Binding an acidic patch on a Streptomyces acyl carrier protein

The site on this Streptomyces acyl carrier protein poses a mixed chemical problem. Carboxylates lie among hydrophobic side chains, serines and stretches of loop backbone, so a partner must bury nonpolar surface without stranding polar groups that would otherwise bond to water. The binder is an 85-residue helical minibinder. All structures and changes in binding described here come from computation, not measurement.

Target sequence: MSAVQSTAREALTREAVTERLKQLLGELLEMEPSDLDDEVPLSAFGIDSMTSSVLVSGVEKWCGAQLESAGALGSLTLTEVADEVVALLRPLPERN

Starting binder: SNMEREALRLLRELRRRAREVLREVERAKGEDKEEVFRIAREKIERIRESIKRILARGKPSRDQKGELKEIGEIYMRAQREIRRN

Structure prediction before any mutation:
Amino acid sequence: MSAVQSTAREALTREAVTERLKQLLGELLEMEPSDLDDEVPLSAFGIDSMTSSVLVSGVEKWCGAQLESAGALGSLTLTEVADEVVALLRPLPERN
Amino acid sequence: SNMEREALRLLRELRRRAREVLREVERAKGEDKEEVFRIAREKIERIRESIKRILARGKPSRDQKGELKEIGEIYMRAQREIRRN
Repeated sequence: MSAVQSTAREALTREAVTERLKQLLGELLEMEPSDLDDEVPLSAFGIDSMTSSVLVSGVEKWCGAQLESAGALGSLTLTEVADEVVALLRPLPERN
Repeated sequence: SNMEREALRLLRELRRRAREVLREVERAKGEDKEEVFRIAREKIERIRESIKRILARGKPSRDQKGELKEIGEIYMRAQREIRRN
């Protein structure tokens, strides 16, 4: 048996996802992750369509699912993106 | 603080420059369009680099976040206009 959830991927919180997003975005924008504010829209960092596509691809690869906000990423904050990623990574299905 | 006030002043200047870039892009027509877009991209990049330096100095205040949001909206409009043409 194994503690499947504990070794490679921990239970993800908004905070942990936000930090990962900052690492990805910081690499793309050549900024320190700590300089990226959680509550500023991504467009304020000057993300163009190429950078946005790379970010979306990186997030989708990381979470193994498609990001519904991909087309509107520039209008979202890191917190808002992180909320979607957390929802995608949790195993519990959402019902409407 | 003097540094917070200076950062806010700089962001307001950058917003003004971004708005000017947007106007230039919106007015571009005909043979001059590609040159206008090339220059606009260079101006946008310089504005982005200035924003990076401001953010490296510390967490933005509420007023600074407001200016950044305005700049972001202007960027999205300018890039959309460039992409349409």

In the starting model, the binder's second helix lies against target L29, M31, F45 and G46. Its third helix runs from target D37 and E39 past P41 and S43 to D48. Each variant is made from the running best, initially this design, and compared with it. All substitutions are in the binder.

1. K59N, P60H and G72S together rank far lower, and the starting design stays. Binder K59 grazes target D37, P60 rests against it, and the backbone of G72 hydrogen-bonds to target S43. The variant has no reliable bound model, so the loss cannot be traced to any one substitution.

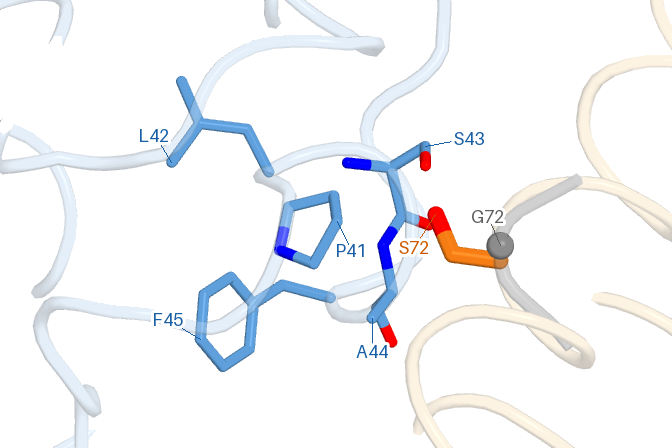
G72S, overlaid on the earlier design's pose near target P41, S43 and A44, with the old side chain gray, the new one orange and target residues blue. In every panel, a dashed line is a polar contact in that particular model; the discussion ignores those that don't recur across predictions.

2. With R48V, L55M and Q79D, predicted binding is stronger, and this variant becomes the running best. Binder V48 covers target F45 and G46 as arginine did, perhaps at less cost in desolvation and flexibility. M55 keeps the leucine's contact with target F45 but not M31. D79 hydrogen-bonds to the side chain and backbone of target S49, although it brings a like charge near target D48. Binder R83 also reaches S49, while K52 loses its bond to the target E30 backbone. The gain belongs to the set as a whole.

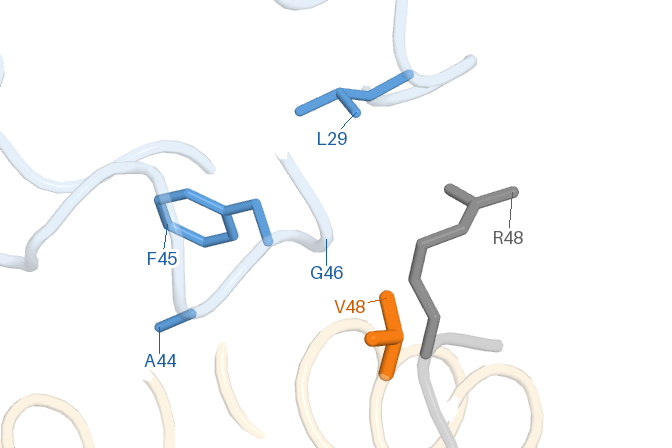
R48V beside target L29, A44, F45 and G46.

3. V48W gives much lower predicted affinity and is dropped. The indole keeps the valine's contacts with target F45 and G46 and extends to L29, M31 and A44. Elsewhere, binder Y75 gains target I47 and D79 loses its bond to the S49 side chain. The bulky ring may shift the binder's seating, so that broader contact makes a poorer fit.

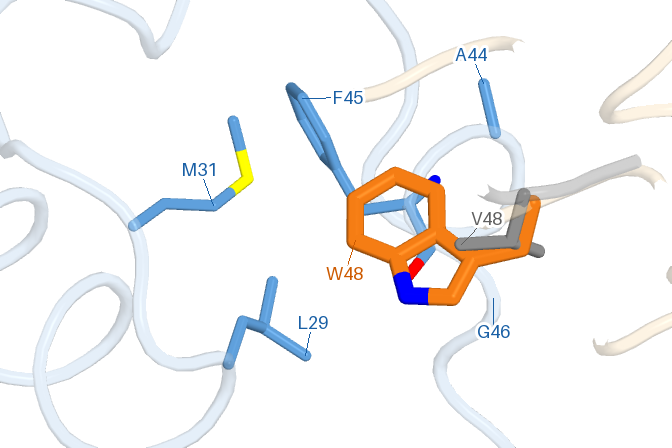
V48W among target L29, M31, A44, F45 and G46.

4. The pair R46L and V48K ranks far lower and is set aside. Binder position 46 has no lasting target contact with either residue. K48 still touches target G46 but gives up F45. Losing nonpolar cover on that ring is a plausible cause, though an indirect effect of R46L remains possible.

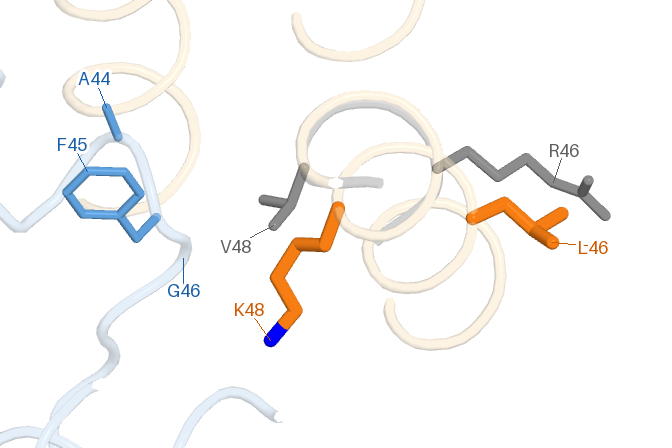
V48K and R46L, with target A44, F45 and G46.

5. I51L with K65H makes predicted binding much weaker, leaving the running best unchanged. Binder I51 only brushes target A44, whereas K65 forms salt bridges with target D37 and E39. Histidine is shorter and mostly neutral, so it probably replaces lysine poorly, but no dependable complex emerges to confirm this.

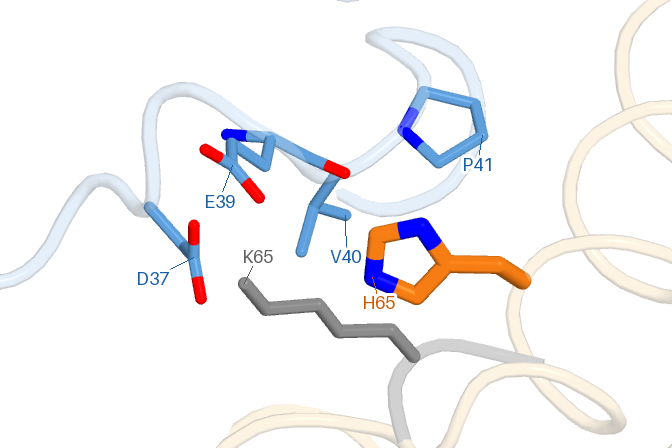
K65H near target D37, E39, V40 and P41.

6. M76V ranks higher and is carried forward. The methionine lies against target S43 and G74; the valine touches S75 instead, and binder Y75 gains contact with S43. A shorter side chain may let the helix settle more comfortably against these small residues.

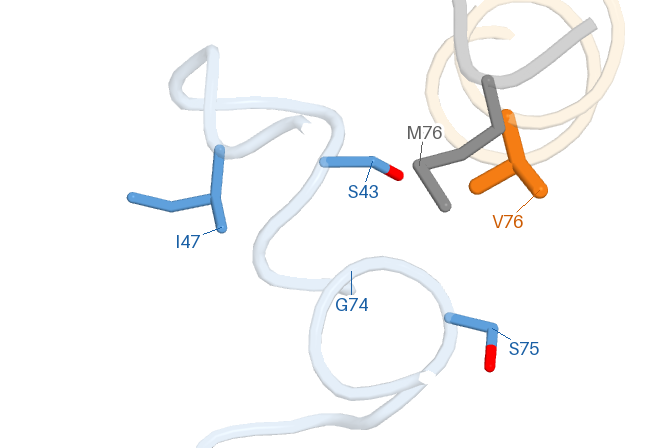
M76V beside target S43, G74 and S75.

7. For K52I, K69I and Y75S, predicted affinity is far lower, and none is kept. In the running best, K52 hydrogen-bonds to the target L29 backbone and lies against M31, K69 touches target P41, and Y75 touches target S43. Isoleucine has no side-chain donor to replace that of K52, but without a credible docked structure this is only one possible explanation.

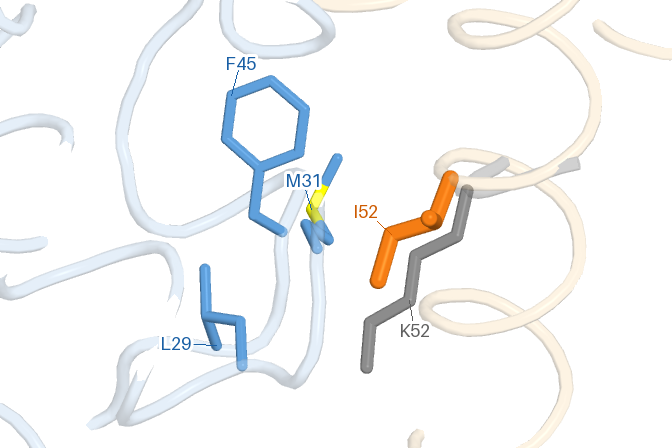
K52I, overlaid on the earlier design's pose near target L29, M31 and F45.

8. Combining M55Y and K69M ranks far lower, so the running best stands. The original residues contact target F45 and P41, respectively. A rigid tyrosine ring may fit badly where methionine can bend, but the variant's placement is too uncertain to separate the substitutions.

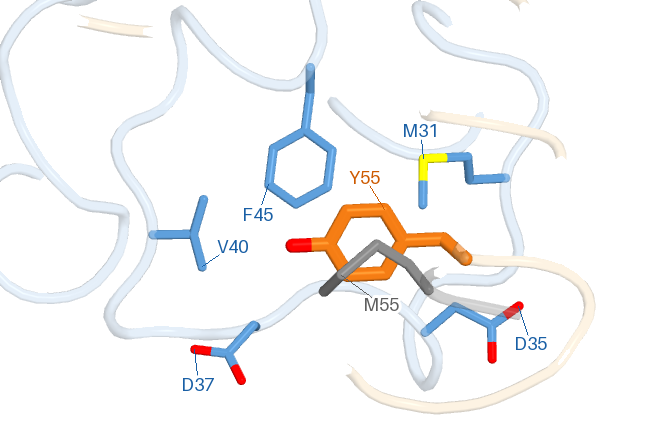
M55Y near target M31, D35, V40 and F45.

9. M55L and V76M restore two starting residues; predicted binding is weaker, and the variant is discarded. Leucine touches target F45 just as methionine does, while M76 trades target S75 for S43 and G74. This agrees with the preference for valine in variant 6 and leaves the effect of position 55 unresolved.

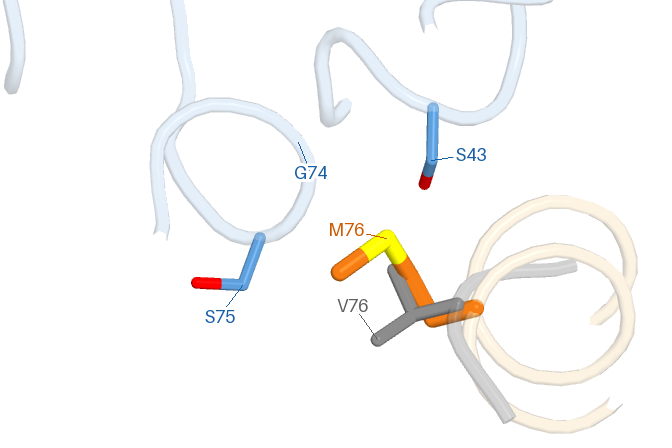
V76M beside target S43, G74 and S75.

10. S50G, G72A and R84S rank lower as a group and are not retained. Binder A72 preserves the backbone bond to target S43 and adds packing against P41, S43 and A44, while Y75 also gains A44. Positions 50 and 84 make no persistent target contact, so the contacts do not explain the decline. Glycine at 50 may destabilize the binder's second helix.

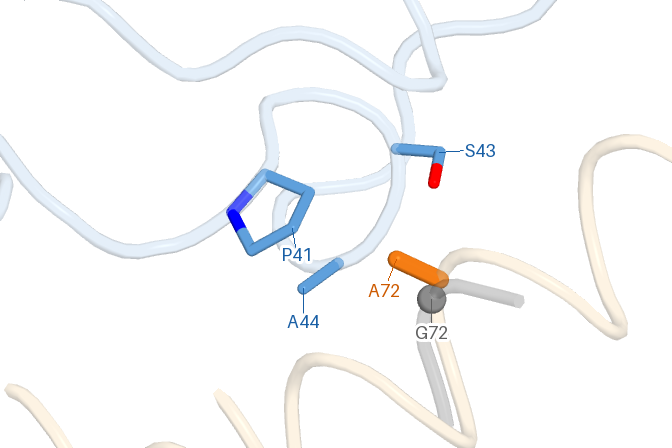
G72A against target P41, S43 and A44.

11. Predicted affinity with P60R, K65N and V76N is much lower, and the running best holds. The replaced residues contact target D37, the D37/E39 pair and S75, respectively, and no trustworthy arrangement is found without them. As in variant 5, removing the lysine's charge is a suspect, though it is not tested alone.

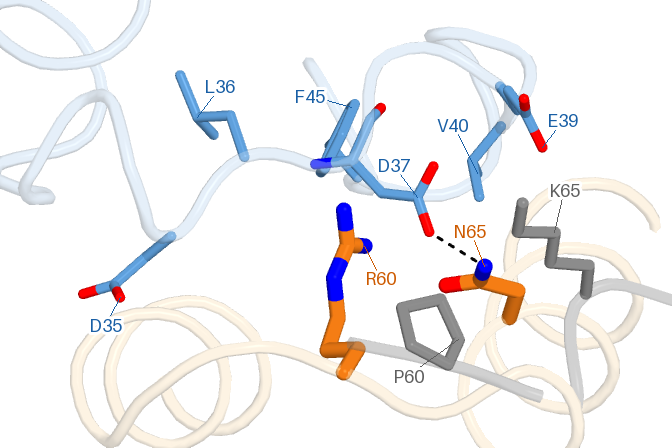
K65N and P60R near target D35, D37, E39 and V40.

12. P60F, G72S and Y75A give far weaker predicted binding and are also left behind. They alter the binder's loop proline at target D37 and both the glycine and tyrosine at target S43. The model offers no convincing complex. Variant 1 likewise pairs loss of P60 with S72, so the two effects remain entangled.

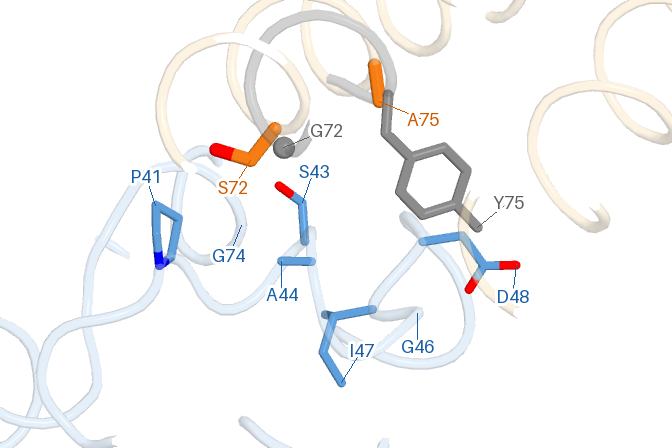
G72S and Y75A near target P41, S43, A44 and G46.

13. K69T with G72A ranks higher and becomes the running best. Threonine maintains the lysine's contact with target P41. A72 again nestles against target P41, S43 and A44 with its backbone bond intact, and binder I51 gains target F45. The methyl group probably fills a small gap while favoring the helix. This suggests that the other substitutions caused the decline in variant 10, although T69 could account for the gain here.

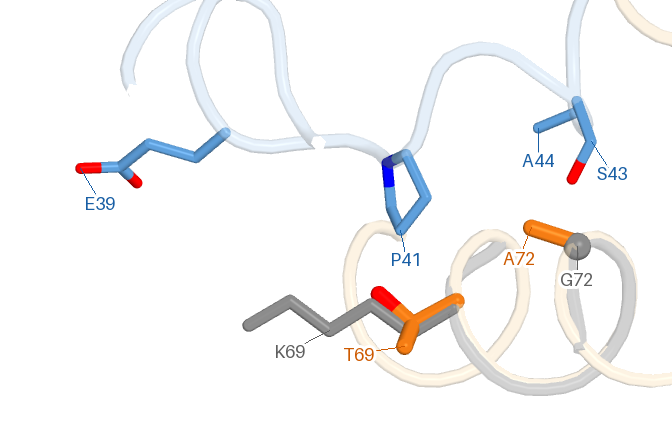
G72A and K69T beside target E39, P41, S43 and A44.

14. With E34P, D63E and Y75K, predicted affinity is higher, and all three are adopted. Binder positions 34 and 63 have no sustained target contact. Where tyrosine simply rests on target S43, K75 hydrogen-bonds to that side chain and to the backbones of S43 and I47, and lies along G46. An ammonium group suits such clustered oxygens, making it the likeliest contributor, though it is not isolated. Binder V76 loses target S75, and D79 loses both its S49 backbone bond and its close approach to the like-charged D48.

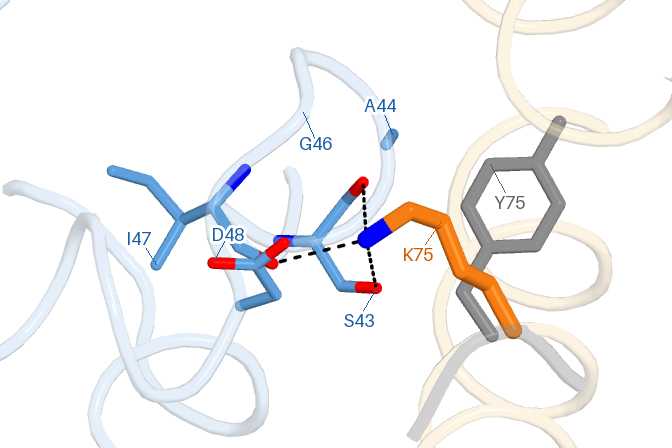
Y75K among target S43, G46, I47 and D48.

15. D79F alone ranks far lower and is rejected. By now the aspartate only skims target S43, I47 and D48, so lost contacts hardly explain the result. The variant cannot be placed with confidence; an aromatic ring may crowd this largely polar edge.

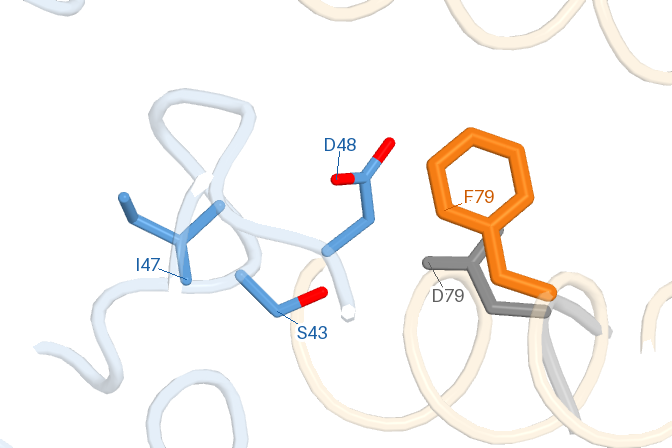
D79F, overlaid on the earlier design's pose near target S43, I47 and D48.

16. Under D79Y, predicted binding is again much weaker, and the aspartate stays. No reliable complex is found for tyrosine either. Its hydroxyl brings no rescue, suggesting that ring bulk beside target S43, I47 and D48, or loss of the carboxylate, matters more than hydrophobicity alone.

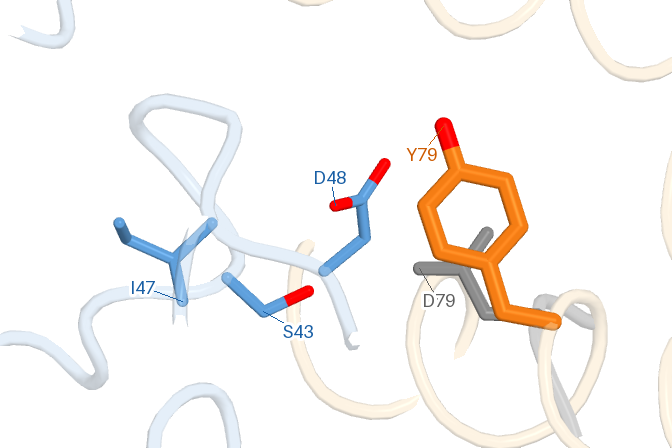
D79Y, overlaid on the earlier design's pose near target S43, I47 and D48.

The best design overall is variant 14, which carries R48V, L55M, Q79D, M76V, K69T, G72A, E34P, D63E and Y75K. It ranks far higher than the start, and its interface is predicted with confidence.

Final binder: SNMEREALRLLRELRRRAREVLREVERAKGEDKPEVFRIAREKIERIVESIKRIMARGKPSREQKGELTEIAEIKVRADREIRRN

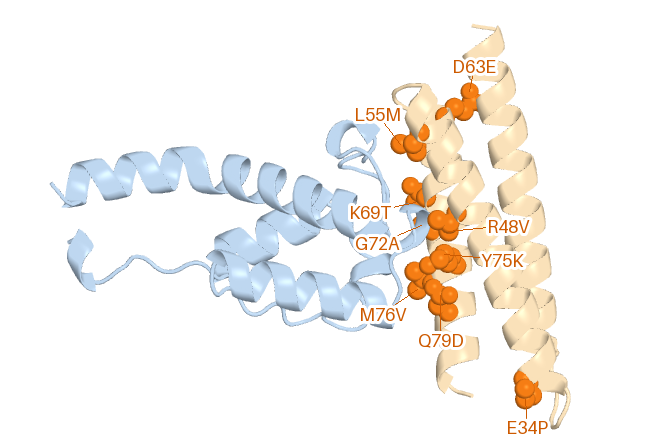
The final complex, with the target pale blue, the binder pale orange and side chains that differ from the start as orange spheres.

For this target, the predictions favor modest nonpolar side chains surrounded by well-placed lysines. Binder V48, I51 and M55 cover target F45, L68 meets V40, and the compact T69 and A72 fit against P41. Binder K65 pairs with target D37 and E39, while K52 and K75 donate hydrogen bonds to backbone at target L29 and at S43 and I47. Binder P60 and R83 touch target D37 and S49 at the margins, and valine is preferred to methionine at binder position 76.

The clearest things to avoid, on these predictions, are tryptophan at binder position 48 and phenylalanine or tyrosine at 79, each tested alone. Replacing K52, P60 or K65, or introducing K48, Y55 or S72, also looks risky, but that evidence comes only from combined substitutions.